Side-chain swaps in a nanobody against a Streptomyces tautomerase-domain protein

The starting design is a nanobody modelled against a largely helical surface of a 4-oxalocrotonate tautomerase domain-containing protein from an unclassified Streptomyces. Every structure and binding effect described here is predicted by computation, not measured.

Target sequence: MPHFTMRVDEAVLDGTTEPFLQTALTDAVGSVFGPELRALAAVDLIGLPAHRRSVGGKAAEGPYPVVVLSLREGAYHLPHLPDAPARLVAAIGEAVGKVLGARAREQLVITLEGVPEGRSGIAGKLV

Starting nanobody: QVQLVESGGGLVQPGGSLRLSCVASGFTFGFGLSNWFRQAPGKEREFVAGVSGDGGLTYYADSVKGRFTVSRDDAKNTVYLQMNSLKPEDTGVYYCKRFDSTTFRSLWGQGTQVTVSS

Computed backbone of the complex, before any changes:
Amino acid sequence: MPHFTMRVDEAVLDGTTEPFLQTALTDAVGSVFGPELRALAAVDLIGLPAHRRSVGGKAAEGPYPVVVLSLREGAYHLPHLPDAPARLVAAIGEAVGKVLGARAREQLVITLEGVPEGRSGIAGKLV
Amino acid sequence: QVQLVESGGGLVQPGGSLRLSCVASGFTFGFGLSNWFRQAPGKEREFVAGVSGDGGLTYYADSVKGRFTVSRDDAKNTVYLQMNSLKPEDTGVYYCKRFDSTTFRSLWGQGTQVTVSS
């Protein structure tokens, strides 16, 4: 199951912006892996107040979004999608830019995490 | 200081049309997501329509799909809501909300009244 965690300045998450971020990030997965994996994508949005965020020891300026996508490692190594990591980074950047604009896209940090085989659990069972 | 001002509301008969405008005044480097909301008396504010920062994505509440069209003109700092086939249930105050890319805060306009009555 693809899982996004997005951290951003909490002022961004005003009760009306969240559906657009959730849809845009979900569509980014679909644009690379197709509709079946899109349907399984989950998105958690986490707002942080400015005084709890720093870069280089100084308070972060701007929305400063940080996006982590967690997939099974094998998803990054599909023979028919050799450029999947690069496409995901580009698609996530476009998704953030469409909702939050250019400054947020320029500040965006993306991490692609891979979960090894046998290290995911659903309903208390390894899958 | 940037302000959003809605206009184009009024009294209209069922089946009629109105075009709302949301004009930004003051200095900004631009806007991301831009949305219309509405609020009927005694009800909570609800989403109506939205357009992405680049204009490539549009969103509509189910109750307005096929009747309303949202658009943006960045050269004029304006967002539009074309409302066709209006129904009494569309009555309410319509608010513009835009994400300001300079301050990373959402701005709200003061609202414009739309009344659909026979």

Residues are numbered sequentially along each chain, not by an antibody scheme. In CDR1, binder Leu33 lies against target Phe20 and Val99, while CDR2 gathers around target Lys98. In CDR3, binder Phe99 rests on target Val12 and Leu100, and binder Lys97 and Arg105 form salt bridges with target Asp14 and Asp9, respectively. This design is the first reference, the running best on which each trial is built.

Trial 1 swaps Leu33 to Tyr, and predicted binding is much weaker. The leucine combines nonpolar packing with a backbone hydrogen bond to target Val99, whereas the variant cannot be placed reliably. The larger ring may not fit there.

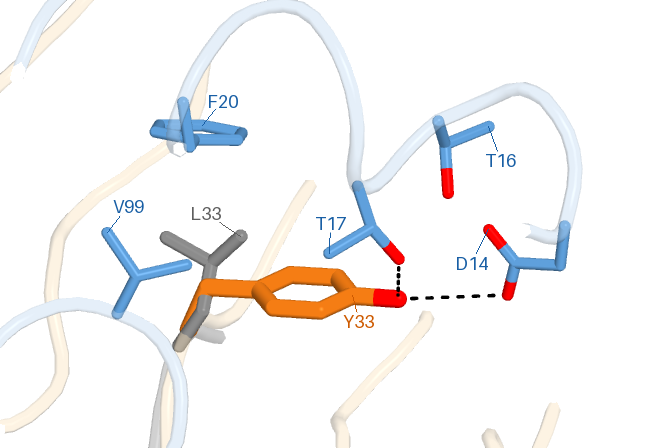
Leu33 (gray) to Tyr (orange), with target Asp14, Thr16, Thr17, Phe20 and Val99 in blue. Throughout, dashed lines are the polar contacts of just the one model drawn; some don't hold up in repeat predictions, and the text doesn't count them.

Trial 2 combines Leu57 to Gly, Tyr59 to Phe and Ser106 to Ile, giving much weaker predicted binding. The original residues meet target Lys98, Phe20 and Asp14, respectively, the last through a hydrogen bond that an isoleucine side chain cannot make. No dependable pose emerges, and the swaps' effects cannot be separated.

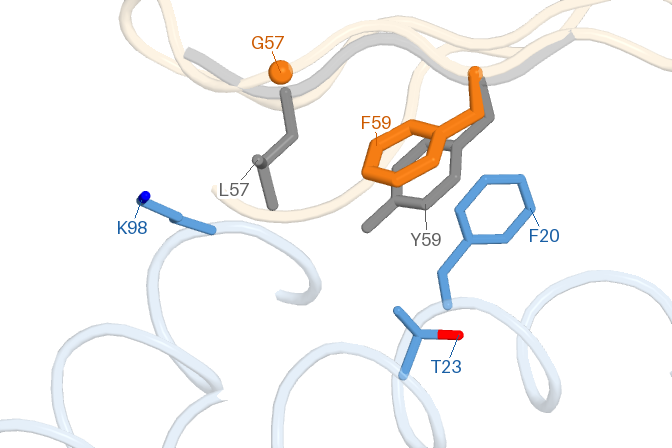
Tyr59 to Phe and Leu57 to Gly, overlaid on the earlier pose beside target Phe20, Thr23 and Lys98.

With Arg105 to Tyr in trial 3, predicted binding is weaker. Tyrosine still lies against target Ala11 but has no charge to pair with target Asp9, so the missing salt bridge is the likely cost.

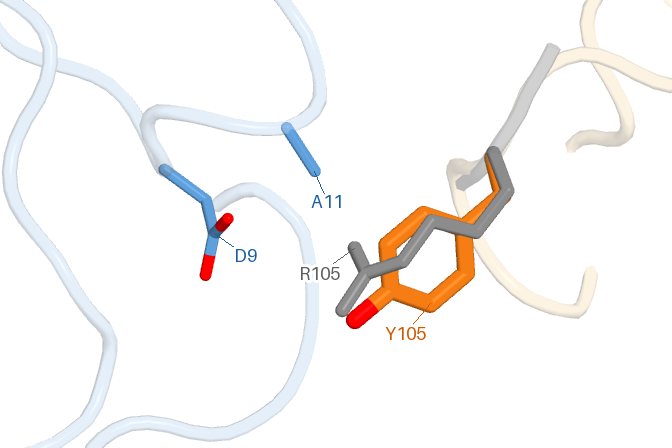
Arg105 to Tyr, with target Asp9 and Ala11.

Trial 4 changes Lys97 to Thr and weakens predicted binding. Lysine pairs with target Asp14 and hydrogen-bonds to target Thr16 and Thr17, while the short, neutral threonine makes no lasting contact. Binder Ser106 gains a hydrogen bond to target Thr16, but binder Arg105 loses its salt bridge. This polar patch appears to need reach and positive charge.

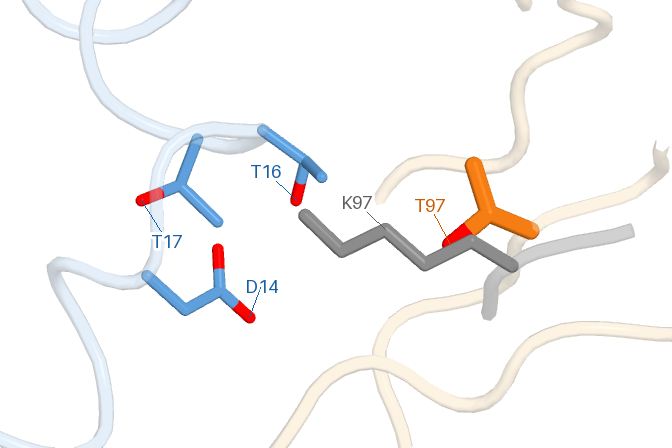
Lys97 to Thr, with target Asp14, Thr16 and Thr17.

Trial 5 brings together Gly32 to Ser, Leu33 to Gln and Thr102 to Ser; predicted binding is weaker. Binder Ser32 hydrogen-bonds to the backbone of target Val99, and binder Gln33 to target Thr17, while binder position 102 still only grazes the target. However, Gln33 lacks leucine's packing and backbone bond with target Val99, and binder Asn35 and Phe47 leave target Phe20. The new contacts may not repay those losses.

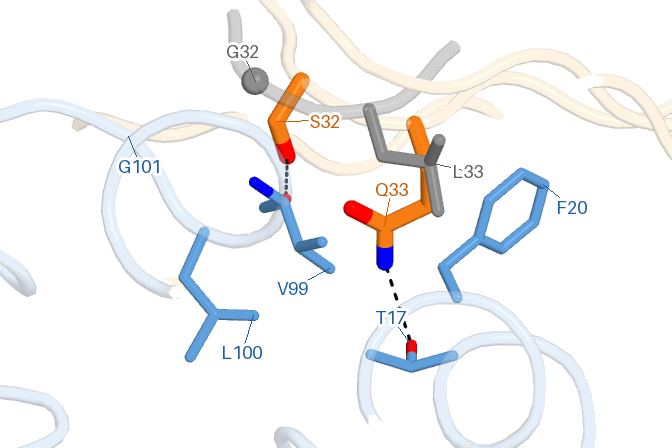
Leu33 to Gln and Gly32 to Ser, with target Thr17, Phe20, Val99, Leu100 and Gly101.

In trial 6, Leu33 to Trp, Asp54 to Thr and Arg105 to Thr make predicted binding much weaker. The old residues engage target Phe20, Val99, Lys98 and Asp9, but the variant finds no convincing position. Bulk at position 33 and lost charge at 105 are both plausible causes, given trials 1 and 3.

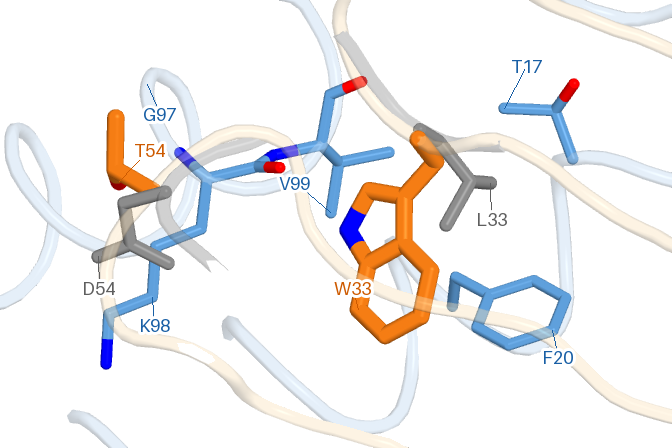
Leu33 to Trp and Asp54 to Thr, overlaid on the earlier pose beside target Thr17, Phe20, Gly97, Lys98 and Val99.

Trial 7 swaps Asp54 to Leu, Leu57 to Ser and Phe99 to Ile, and predicted binding comes out weaker. Both CDR2 positions give up their packing against target Lys98, and binder Ile99 only brushes target Val12 and Thr17. New hydrogen bonds elsewhere, including binder Asn35 to target Thr16, apparently do not compensate.

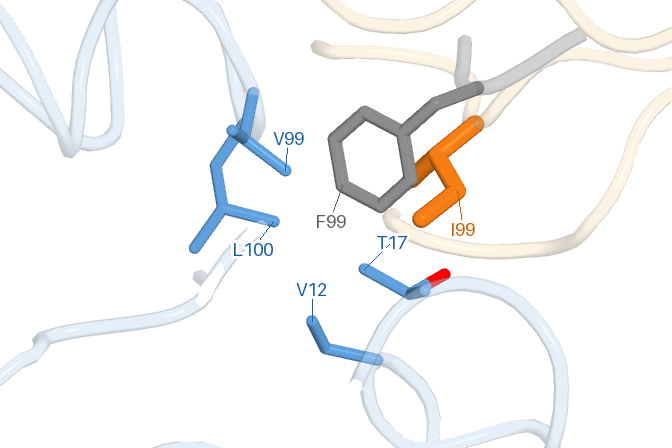
Phe99 to Ile, with target Val12, Thr17, Val99 and Leu100.

Trial 8 swaps Phe99 to Ile, Asp100 to Ser and Thr102 to Ser, all in CDR3, and predicted binding is stronger. Binder Ile99 keeps a nonpolar contact with target Leu100, while the serines touch the target only lightly. Binder Asn35 and Phe47 shift from target Phe20 to Thr16, and binder Leu33 adds target Thr17. The swap at 100 is the only one absent from earlier trials, but no variant isolates it. All three carry forward in the new reference.

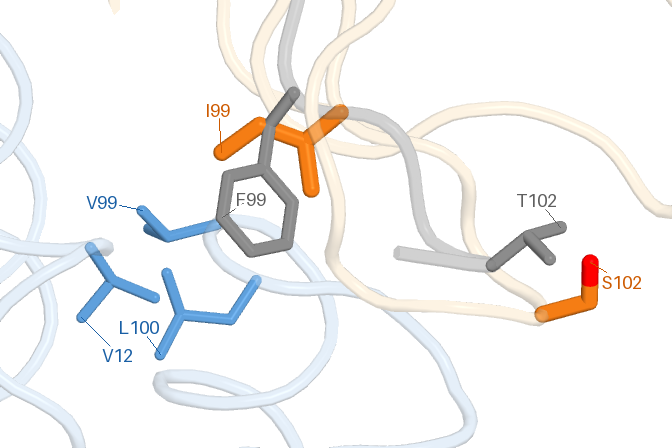
Phe99 to Ile and Thr102 to Ser, with target Val12, Val99 and Leu100.

Val51 to Ile, Tyr59 to Val and Ser102 to Arg, in trial 9, leave predicted binding much weaker. Binder positions 51 and 102 remain marginal contacts. In the reference, binder Tyr59 covers target Pro19 and Phe20 and hydrogen-bonds to target Thr23 and the Pro19 backbone; valine retains only the Phe20 contact. That loss probably matters, along with a broken salt bridge between binder Asp54 and target Lys98.

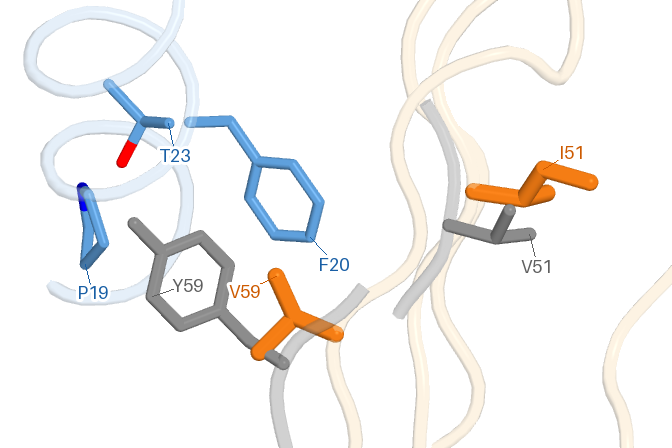
Tyr59 to Val and Val51 to Ile, with target Pro19, Phe20 and Thr23.

Trial 10 makes the single swap Gly32 to Ser, and predicted binding is much weaker. Glycine skims target Lys98 and Val99, whereas serine hydrogen-bonds to the Val99 backbone and meets target Leu100. These added contacts do not explain the result; the loop may need glycine's small size or backbone freedom.

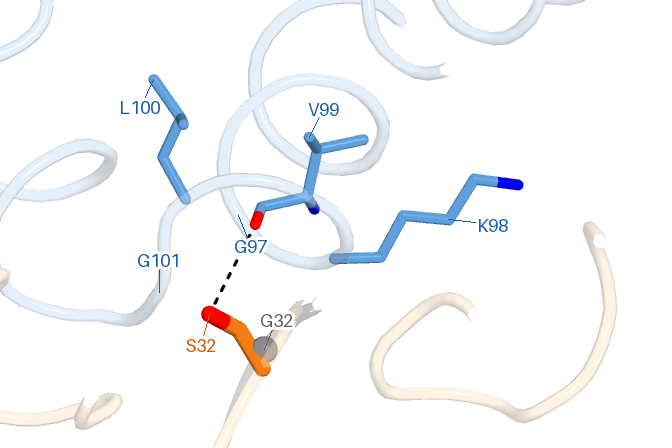
Gly32 to Ser, with target residues Gly97 through Gly101.

Trial 11 combines Phe29 to Gly, Asn35 to Ser and Ser106 to Asn, giving stronger predicted binding. Binder position 29 has no lasting contact either way, position 35 loses its hydrogen bond to target Thr16, and Asn106 grazes target Ala11 and Asp14. Binder Lys97 recovers a bond to target Thr16 lost in trial 8, and binder Ser52 settles against target Lys98, suggesting an indirect benefit. This variant becomes the reference.

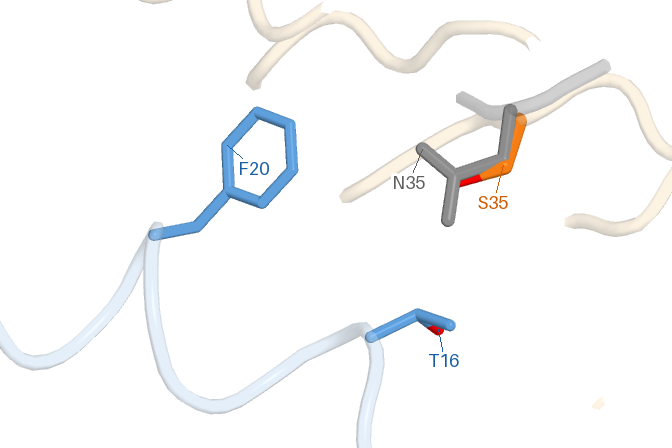
Asn35 to Ser, with target Thr16 and Phe20.

After Phe104 to Gly in trial 12, predicted binding is stronger. The CDR3 ring lies among target Val8, Asp9, Val12, Pro63, Leu100 and Ala104, a surface that glycine hardly reaches. Binder Ser101 gains packing against target Ala102, so removing the ring may let the loop seat better, although contacts alone would suggest a loss. The swap joins the reference.

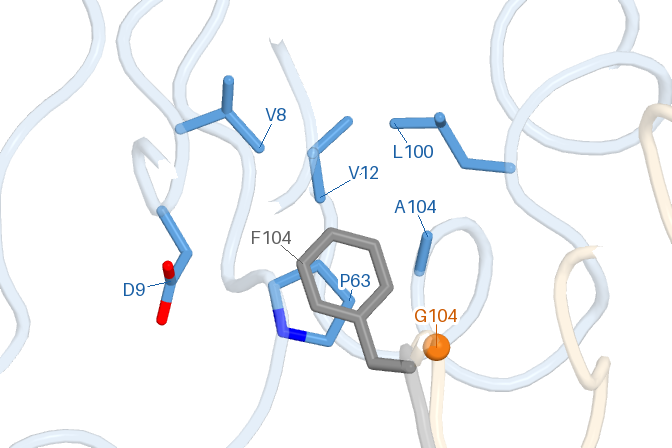
Phe104 to Gly, with target Val8, Asp9, Val12, Pro63, Leu100 and Ala104.

Trial 13, Tyr59 to Trp, leaves predicted binding about the same. Tryptophan loses tyrosine's hydrogen bonds but still covers target Pro19 and Phe20, suggesting that broad aromatic packing can suffice here. The reference keeps tyrosine.

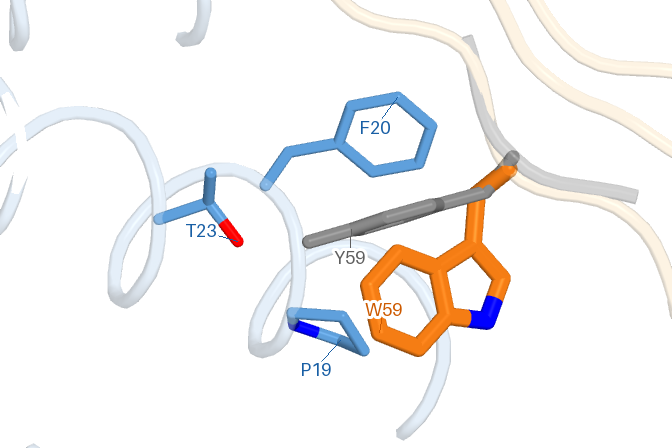
Tyr59 to Trp, with target Pro19, Phe20 and Thr23.

With Ser100 to His in trial 14, predicted binding is essentially unchanged. Serine only brushes target Leu100, and histidine holds no regular contact. Some binder contacts with target Lys98 and Thr16 lapse without evident cost, and the swap is not retained.

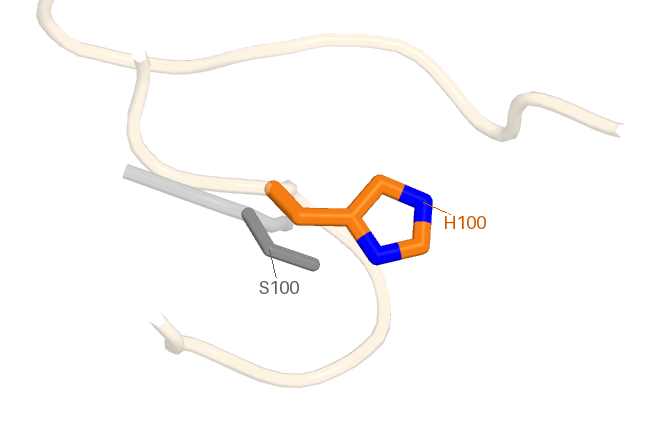
Ser100 to His, with no target residue near enough to draw.

Trial 15 introduces Gly50 to Leu, Ser102 to Thr and Thr103 to Asn; predicted binding is much weaker. Binder Leu50 now presses on target Phe20, binder Thr102 makes a backbone hydrogen bond to target Arg103, and binder Asn103 stays peripheral. Meanwhile, binder Leu33 leaves target Thr17, binder Phe47 leaves target Thr16, and binder Asp54 loses its salt bridge. Added bulk at position 50 may displace these neighbours, though it is not tested alone.

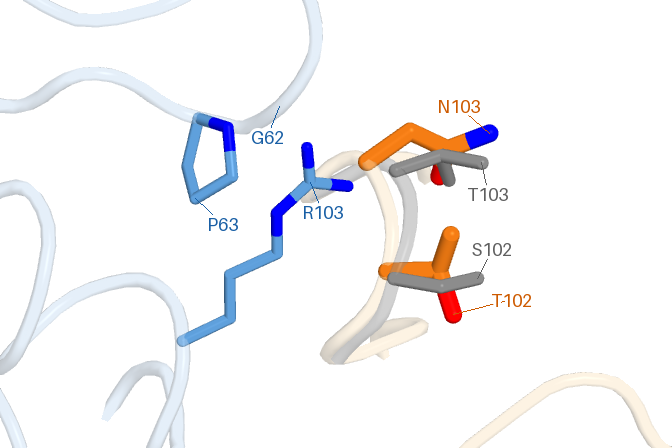
Thr103 to Asn and Ser102 to Thr, with the old binder overlaid on the new pose beside target Gly62, Pro63 and Arg103.

Trial 16 swaps Ser102 to Ile, and predicted binding holds level. Either side chain merely skirts target Arg103, consistent with a position at the rim. The reference keeps serine.

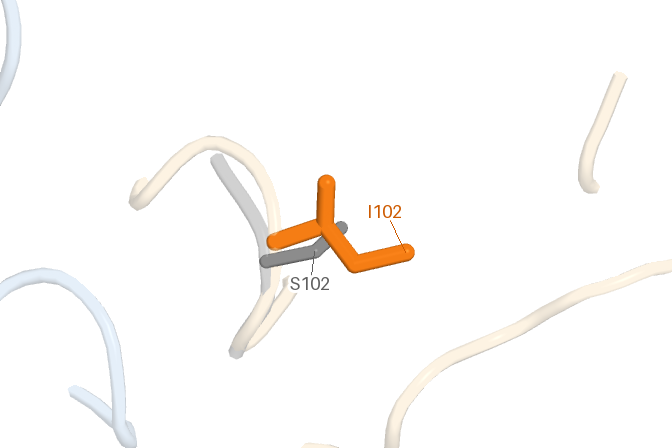
Ser102 to Ile, with no target residue close enough to show.

The best design is that of trial 12, with much stronger predicted binding than the start and a confidently modelled interface. It carries Phe29 to Gly, Asn35 to Ser, Phe99 to Ile, Asp100 to Ser, Thr102 to Ser, Phe104 to Gly and Ser106 to Asn.

Final nanobody: QVQLVESGGGLVQPGGSLRLSCVASGFTGGFGLSSWFRQAPGKEREFVAGVSGDGGLTYYADSVKGRFTVSRDDAKNTVYLQMNSLKPEDTGVYYCKRISSSTGRNLWGQGTQVTVSS

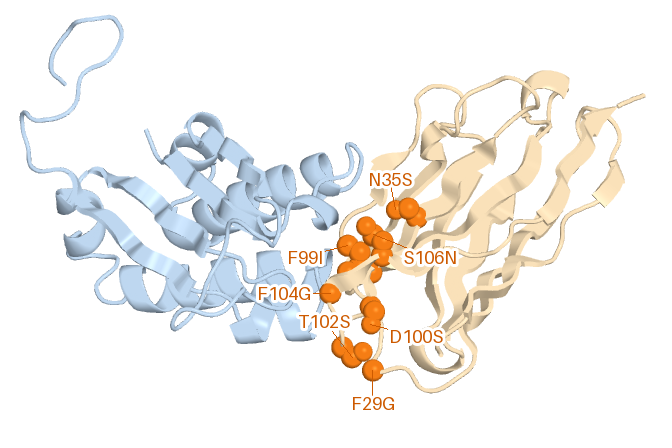
The final complex, with the target pale blue, the binder pale orange and side chains that differ from the start as orange spheres.

The predictions favor a binder that surrounds target Phe20 with nonpolar side chains: leucine at 33 and 57, phenylalanine at 47, and tyrosine or tryptophan at 59. They also favor complementary charges, with binder Lys97 facing target Asp14 and binder Asp54 facing target Lys98. Arginine is preferred to tyrosine at binder position 105, although its initial salt bridge is not among the final contacts. Binder Leu33, Gly53 and Ser101 hold the target's backbone at Val99, Lys98 and Ala102 to Arg103, while binder Ile99 covers target Leu100.

Around these anchors, the predictions favor glycine at binder positions 32, 104 and probably 50, and tolerate histidine at 100 or isoleucine at 102. They disfavor a large aromatic at 33, a short neutral residue at 97 and, on the evidence of combined swaps, smaller side chains at 57 and 59.